Researcher: The target is the STM4504/CBY_0614 family protein from Lachnospiraceae.

Target sequence: MKPALKLLFEEGFEGAEDEIRNAYERRRKGDNKNAILEAGKAFESTMKIICDKQGYAYDKNKDTAQKLITILENNGFYPSYMNAHLTSVRTTLETGLPVVRNKVAGHGQGNQIITIPDEYTDYALHLAATNILFLVRLYRNKKQNL

Starting minibinder: SSDDSEEKIIKMARILAALNLQAMAAYAKETGPEFVLEIIEDQLESFKKFLKKAGVKNADEIIEKMKKQVEEVLS

A model of the two together, with the target as the first chain:
Amino acid sequence: MKPALKLLFEEGFEGAEDEIRNAYERRRKGDNKNAILEAGKAFESTMKIICDKQGYAYDKNKDTAQKLITILENNGFYPSYMNAHLTSVRTTLETGLPVVRNKVAGHGQGNQIITIPDEYTDYALHLAATNILFLVRLYRNKKQNL
Amino acid sequence: SSDDSEEKIIKMARILAALNLQAMAAYAKETGPEFVLEIIEDQLESFKKFLKKAGVKNADEIIEKMKKQVEEVLS
Repeated sequence: MKPALKLLFEEGFEGAEDEIRNAYERRRKGDNKNAILEAGKAFESTMKIICDKQGYAYDKNKDTAQKLITILENNGFYPSYMNAHLTSVRTTLETGLPVVRNKVAGHGQGNQIITIPDEYTDYALHLAATNILFLVRLYRNKKQNL
Repeated sequence: SSDDSEEKIIKMARILAALNLQAMAAYAKETGPEFVLEIIEDQLESFKKFLKKAGVKNADEIIEKMKKQVEEVLS
């Protein structure tokens, strides 16, 4: 994990670096839901910062992670076959438990607390960190191309 | 019912992990960046740890199948 944080700092991704640090801190405290939420923020912030650095237009206030994935694709930042991969990372990070949320949504309101297993949370945070590293290394390669 | 929920979490995670690894393999084959191959190996190991901690008894078999799928994309 330290290589990802070092690269984020070196390449000027401090907002995403802060969010990934917060994600791991939340996990250390057993706050798995907020750990995944912070990792999702870090993934989204990484894409926003790439858009800023590359001059890609996006709405800073309204554009969601899914829209940012599409904006990066449309600007040629990554090949189109990677859209499904980045979308699956977003899915893993946004809810953590899409199946559990679907069950709750089908029953109406209650005081149900969604519990996210430790092992899933650890996997999701690691997935986020390695894919953030992937995106930033793509950015670095494009900046240093030729 | 909690077992049913955990089974669905594991099934979904397997689908997403397979998608992630195969897409990364396609990228590595097309572009050749060695760091992508390092990410693939790291993600395989991370998913293996998840399956084992989740109590999946055939975790090694699942990982070997995923490795073969990655190798097929790379070849």

Modeller: All structures and binding effects here are computed, not measured.

Researcher: Does the binder variant p.Leu19Thr/p.Ala26Arg lose predicted affinity for the target?

Modeller: No, it gains predicted affinity and becomes the parent sequence. Both replacements sit in helix 1. Leu19 rests on target Ala84, whereas the smaller Thr19 only grazes target His85 and Ser88. Arg26, like the alanine, lies against target Tyr81. Its longer chain may cover that ring better, but neither replacement is tested alone.

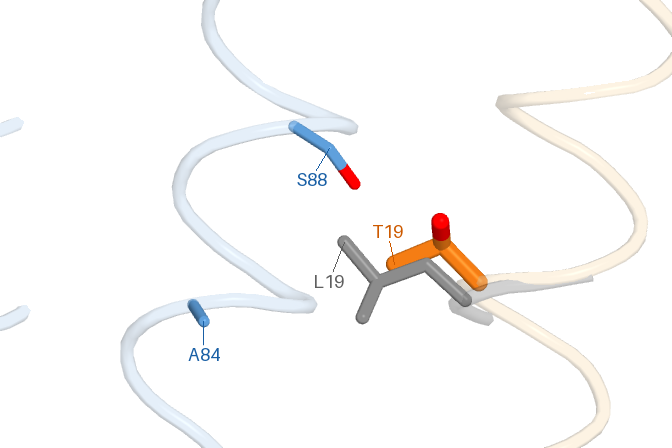
Close-up of p.Leu19Thr, with the old side chain gray, the new one orange and target Ala84 and Ser88 blue. The close-ups each come from a single predicted structure, whose polar contacts are dashed; the description keeps to bonds found in a majority of the models.

Researcher: Does p.Ala13Trp/p.Gln43Trp confer improved recognition?

Modeller: No, predicted recognition worsens greatly. In helix 1, Trp13 reaches target Thr92 and Tyr123, where alanine made little contact. In helix 2, Trp43 meets target His126 and Thr130, giving up glutamine's hydrogen bond to Thr130 and contact with target Leu127. Two bulky rings may crowd the interface.

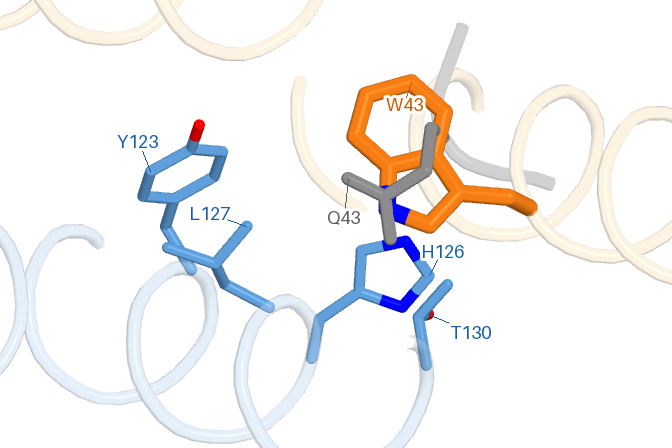
p.Gln43Trp with target Tyr123, His126, Leu127 and Thr130.

Researcher: True or false: with p.Glu30Arg/p.Gln43Met, the binder no longer binds as well as the parent sequence.

Modeller: True, it is predicted to bind far less well, and it cannot be placed reliably on the target. The parent's Glu30, in helix 1, hydrogen-bonds to target Tyr81, and its Gln43 to target Thr130. Reversing one charge and removing the other side chain's amide could disrupt both bonds.

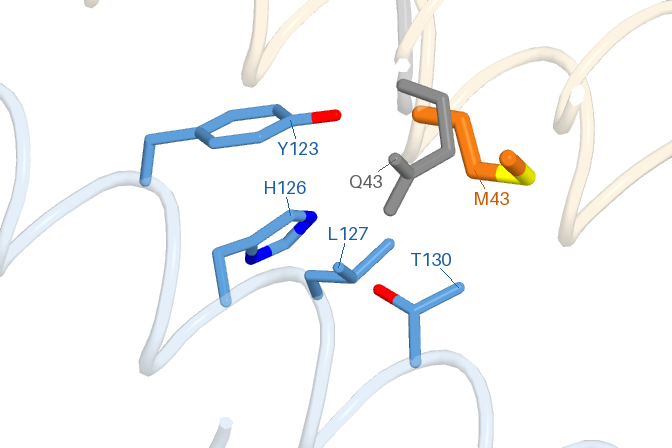
p.Gln43Met with target Tyr123, His126, Leu127 and Thr130.

Researcher: Does p.Met24Ile/p.Gln43Asn lose affinity?

Modeller: Yes, predicted affinity falls steeply, with no dependable binding geometry. Met24, in helix 1, lies against target His85 and Phe134. Branched isoleucine may fit there poorly, or asparagine may be too short to reach the partners of Gln43.

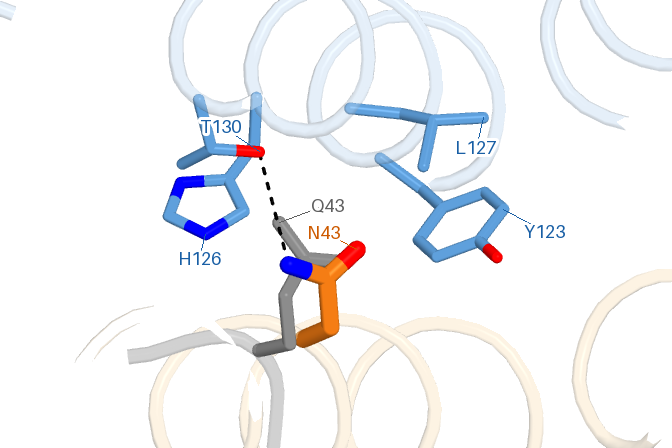
p.Gln43Asn with target Tyr123, His126, Leu127 and Thr130.

Researcher: Does p.Asp42Asn/p.Phe50Leu improve recognition?

Modeller: No, modelled recognition is essentially unaffected, and the parent stays. In helix 2, position 42 trades a faint contact with target His126 for one with Thr130. Leu50 keeps phenylalanine's contacts with target Glu119, Tyr120 and Tyr123, suggesting that a ring is optional. Binder Gln43 loses its hydrogen bond to Thr130, so that particular bond seems dispensable.

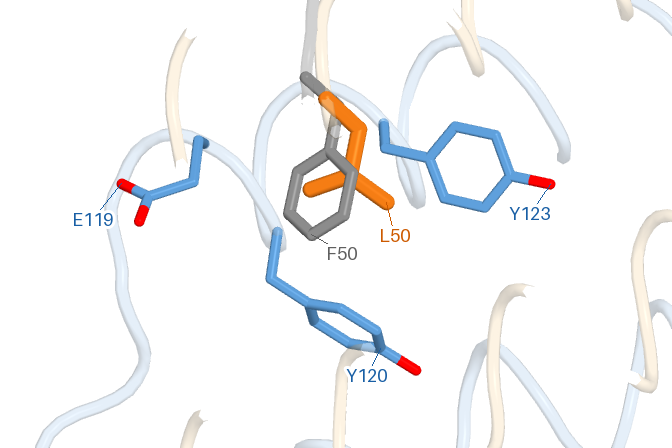
p.Phe50Leu with target Glu119, Tyr120 and Tyr123.

Researcher: True or false: p.Glu30Phe/p.Ala54Leu binds less well than the parent.

Modeller: True, predicted binding is weaker. Phe30 cannot make glutamate's hydrogen bond to target Tyr81 and hardly reaches the ring. Leu54, in helix 2, makes fuller contact with target Glu119, but a hydrocarbon offers little to a charged group. Either could contribute.

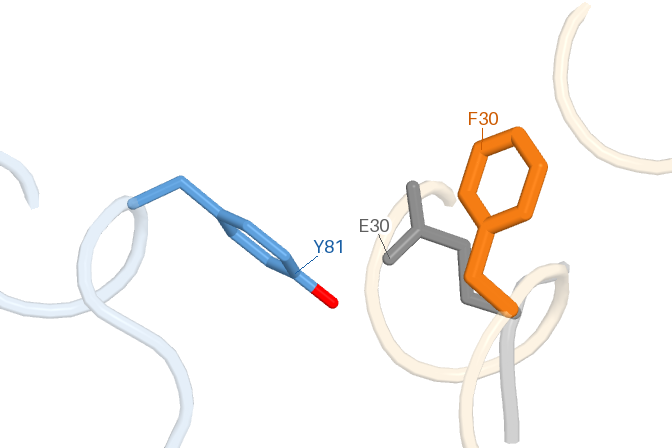
p.Glu30Phe with target Tyr81.

Researcher: Does p.Phe35Glu/p.Ser46Phe lose affinity?

Modeller: Yes, the predicted loss is large, and the binder's placement becomes uncertain. In helix 2, Phe35 lies against target Phe134 and Arg137, while Ser46 hydrogen-bonds to target His126. Putting a charge beside Phe134 and a large ring in place of a small hydroxyl plausibly mismatches both sites.

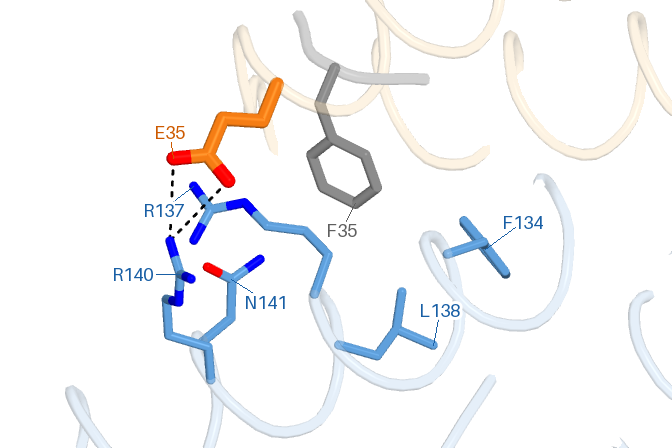
p.Phe35Glu with target Phe134, Arg137, Leu138, Arg140 and Asn141.

Researcher: Does p.Glu30Phe/p.Phe50Met confer improved recognition?

Modeller: No, predicted recognition is much worse, and no trustworthy arrangement emerges. Phe30 again removes the group that bonds to target Tyr81. Flexible methionine may also fit target Tyr120 and Tyr123 less well than phenylalanine or leucine, though that is only an inference.

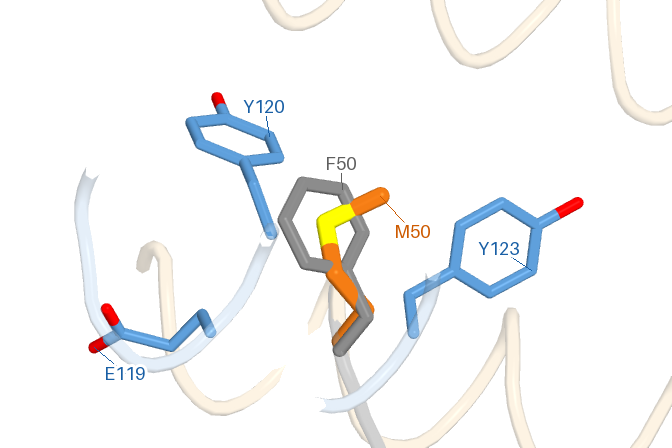
p.Phe50Met with target Glu119, Tyr120 and Tyr123.

Researcher: True or false: with p.Phe35Trp/p.Lys53Arg, the binder falls behind the parent.

Modeller: False, it is predicted to bind far better and becomes the parent sequence. Trp35 keeps target Phe134 and Arg137 and adds Leu138, so the broader ring seems to suit this largely hydrophobic patch. Arg53, in helix 2, retains lysine's contact with target Glu119 and adds a salt bridge to target Asp122, despite the like charge of target Arg27 nearby. Their shares of the gain are unresolved.

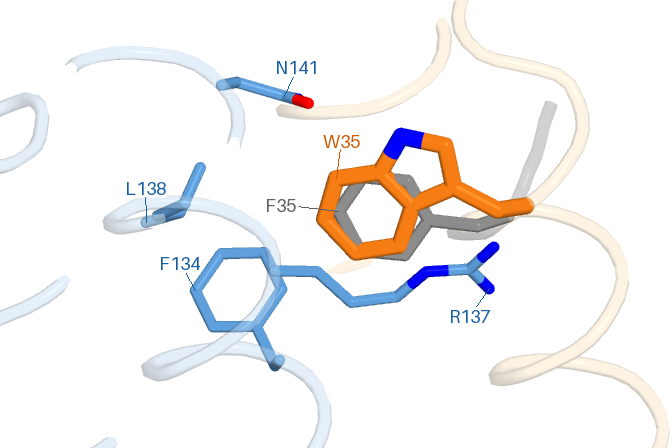
p.Phe35Trp with target Phe134, Arg137, Leu138 and Asn141.

Researcher: Does p.Met12Lys/p.Ile39Phe lose affinity?

Modeller: Yes, predicted affinity drops. In helix 1, Lys12 skims target Thr91 and Thr95, where methionine had no stable contact. In helix 2, Phe39 adds target Leu133 and Arg137 to isoleucine's Thr130 and Phe134. The added contacts don't explain the loss, though the ring might crowd binder Trp35.

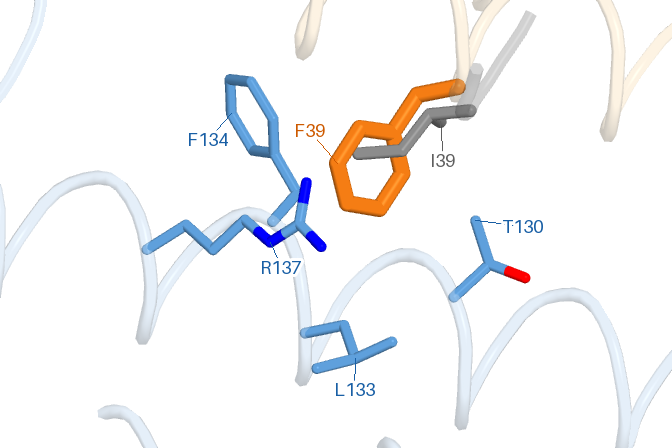
p.Ile39Phe with target Thr130, Leu133, Phe134 and Arg137.

Researcher: Does p.Met12Lys/p.Asn20Ile improve recognition?

Modeller: No, predicted recognition is about the same, so the parent stays. Lys12 remains peripheral. In helix 1, Ile20 gives up asparagine's hydrogen bond to target His85, keeps contact with His85 and Leu127, and adds target Ser88 and Val89. Wider nonpolar contact may offset the lost bond.

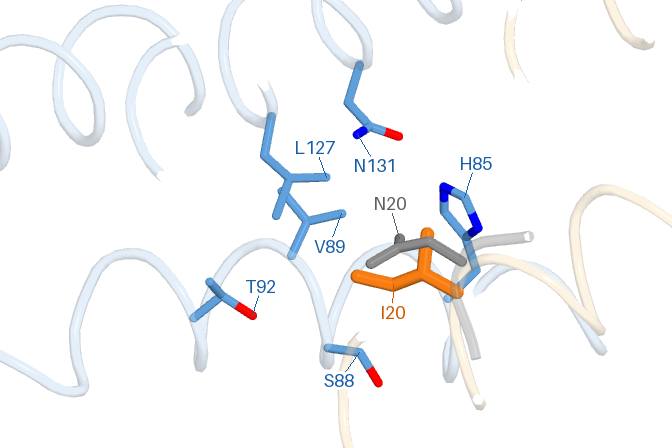
p.Asn20Ile with target His85, Ser88, Val89, Thr92, Leu127 and Asn131.

Researcher: True or false: p.Met24Gln/p.Ala54Met no longer binds as well as the parent.

Modeller: True, it is expected to bind less well. Gln24 exchanges methionine's contact with target Phe134 for hydrogen bonds to target His85 and Asn131. Met54 presses against target Glu119, as Leu54 did. Both variants that enlarge Ala54 fare worse, which casts suspicion on bulk there without isolating it.

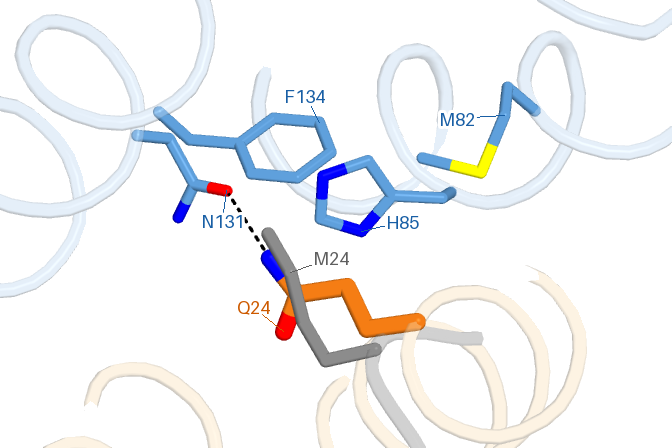
p.Met24Gln with target Met82, His85, Asn131 and Phe134.

Researcher: Does p.Arg53Lys/p.Ala54Gly lose affinity?

Modeller: Yes, predicted affinity falls sharply. Lys53 still meets target Glu119 but lacks the salt bridge to target Asp122. Gly54, like alanine, scarcely reaches Glu119, but glycine tends to destabilize helices and may loosen helix 2. The two effects cannot be separated here.

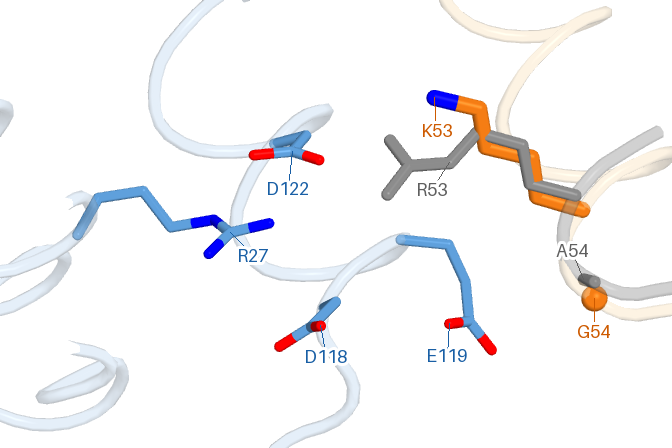
p.Arg53Lys/p.Ala54Gly with target Arg27, Asp118, Glu119 and Asp122.

Researcher: Does p.Leu16Ile/p.Ala17Lys confer improved recognition?

Modeller: No, predicted recognition worsens greatly, leaving no reliable model of the complex. In helix 1, Leu16 rests on target Ser88 and Thr92, while Ala17 just brushes target Tyr123. Isoleucine branches closer to the backbone, and a long, charged lysine may not fit where alanine does.

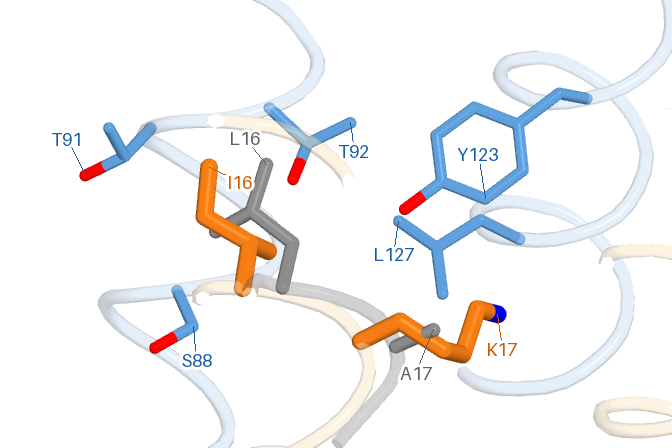
p.Leu16Ile/p.Ala17Lys with target Ser88, Thr91, Thr92, Tyr123 and Leu127.

Researcher: True or false: with p.Ser5Val/p.Glu38Met, binding is weaker than the parent's.

Modeller: True, it is predicted to be far weaker. Neither position 5 in helix 1 nor position 38 in helix 2 holds a lasting target contact before or after. Binder Trp35 loses target Leu138 and binder Asn20 loses target Leu127, but other contacts appear, and these shifts don't readily explain so large a drop.

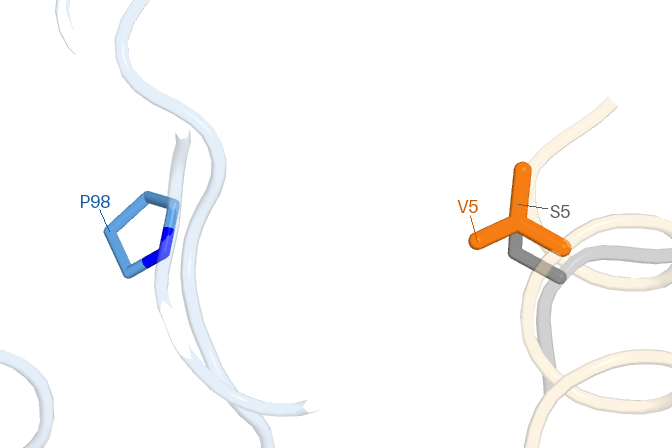
p.Ser5Val with target Pro98.

Researcher: Does p.Ala23Leu/p.Glu30Pro lose affinity?

Modeller: Yes, the predicted loss is large, and where the binder sits is unclear. Ala23, in helix 1, lies against target His85, possibly leaving no room for leucine. Proline removes the Glu30 side chain that bonds to target Tyr81 and may distort the helix.

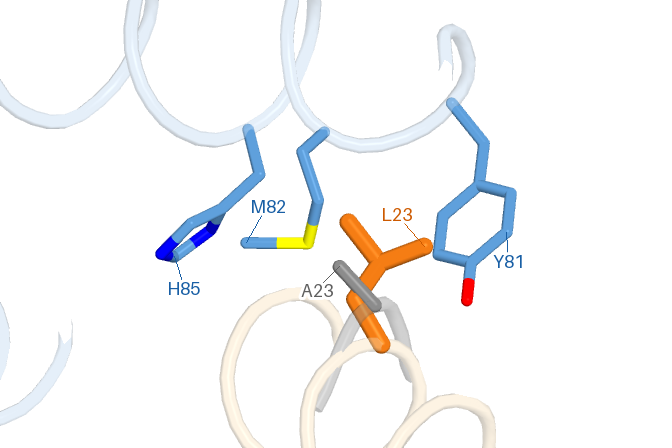
p.Ala23Leu with target Tyr81, Met82 and His85.

Researcher: Does p.Asn20Ile/p.Met24Gln improve recognition?

Modeller: Yes, predicted recognition improves, and this becomes the parent sequence. Ile20 lies against target His85, Ser88, Val89 and Leu127. Gln24 hydrogen-bonds to target His85 and Asn131, this time keeping methionine's contact with Phe134. Neither replacement gave a gain with its earlier partner. They may be complementary, with Gln24 taking over the His85 bond that Asn20 supplied while Ile20 fills the nonpolar space one helical turn away.

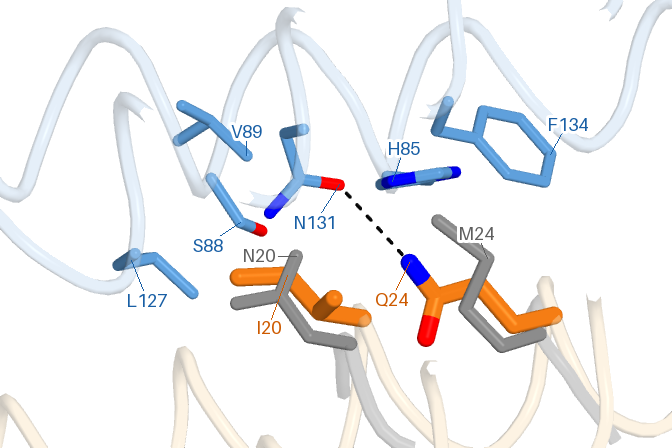
p.Asn20Ile/p.Met24Gln with target His85, Ser88, Val89, Leu127, Asn131 and Phe134.

Researcher: True or false: p.Met12Leu/p.Phe50Leu no longer binds as well as the parent.

Modeller: False, it is predicted to bind about as well, and the parent stays. Leu12 gains a contact with target Thr95. Leu50 loses target Tyr120 but keeps Glu119 and Tyr123, again suggesting that leucine can stand in for the ring.

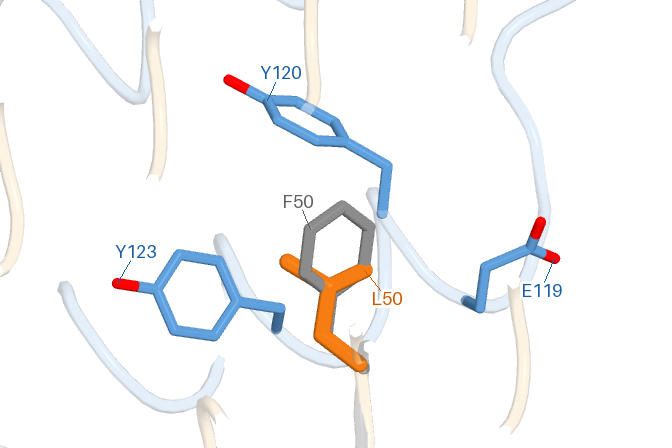
p.Phe50Leu with target Glu119, Tyr120 and Tyr123.

Researcher: Does p.Lys8Glu/p.Arg53Met lose affinity?

Modeller: No, predicted affinity is roughly preserved, and the parent is kept. Position 8, in helix 1, has no persistent target contact with either charge. Met53 still lies against target Glu119, shedding both the salt bridge to target Asp122 and the repulsion from target Arg27. Those may cancel. The bridge therefore seems optional, and its loss alone need not explain p.Arg53Lys/p.Ala54Gly.

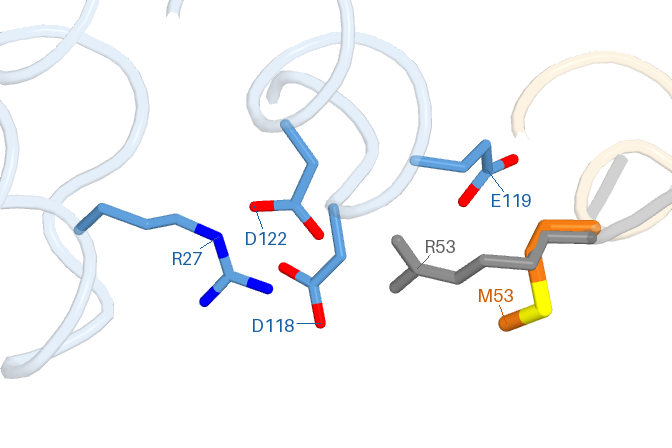
p.Arg53Met with target Arg27, Asp118, Glu119 and Asp122.

Researcher: Which design comes out best overall?

Modeller: The one carrying p.Leu19Thr/p.Asn20Ile/p.Met24Gln/p.Ala26Arg/p.Phe35Trp/p.Lys53Arg. It is predicted to bind far better than the starting design, with a confidently modelled interface.

Final sequence: SSDDSEEKIIKMARILAATILQAQARYAKETGPEWVLEIIEDQLESFKKFLKRAGVKNADEIIEKMKKQVEEVLS

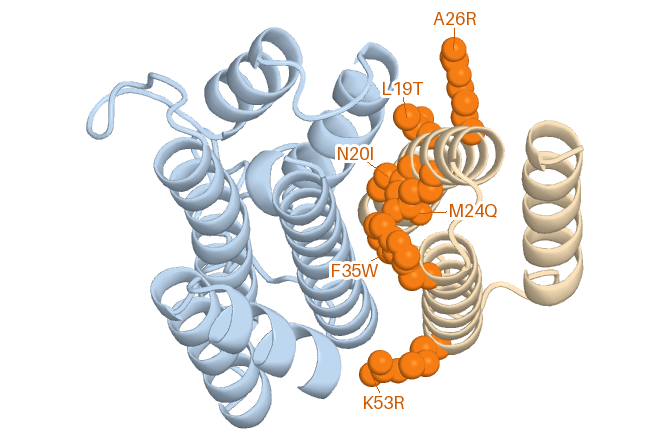
The final complex, with the target pale blue, the binder pale orange and side chains that differ from the start as orange spheres.

Researcher: What does this target want from a binder?

Modeller: The predictions favor two helices with fitted nonpolar side chains and a few well-placed polar ones. On binder helix 1, that means Leu16 and Ile20 along the target's Ser88 to Thr92 stretch, small Ala23 against target His85, and Gln24 bonding to target His85 and Asn131. Binder Tyr27 covers target Pro79, Met82, Phe134 and Leu138, although it is never varied. Binder Arg26 and Glu30 meet target Tyr81, the glutamate through a hydrogen bond.

On helix 2, they favor a broad aromatic, Trp35, on target Phe134, Arg137 and Leu138, with Ile39 alongside. Binder Gln43 lies on target Thr130 and bonds to Asn131, and small Ser46 sits against target His126. Position 50 accepts phenylalanine or leucine against target Tyr123, and position 53 accepts arginine or methionine against target Glu119.

The predictions disfavor variants that replace binder Glu30 or Gln43, put a charge at 35, enlarge Ala13, Ala17, Ala23, Ile39, Ser46 or Ala54, or bring glycine or proline into the helices. Because every replacement comes paired with another, these warnings apply most firmly to the combinations tried.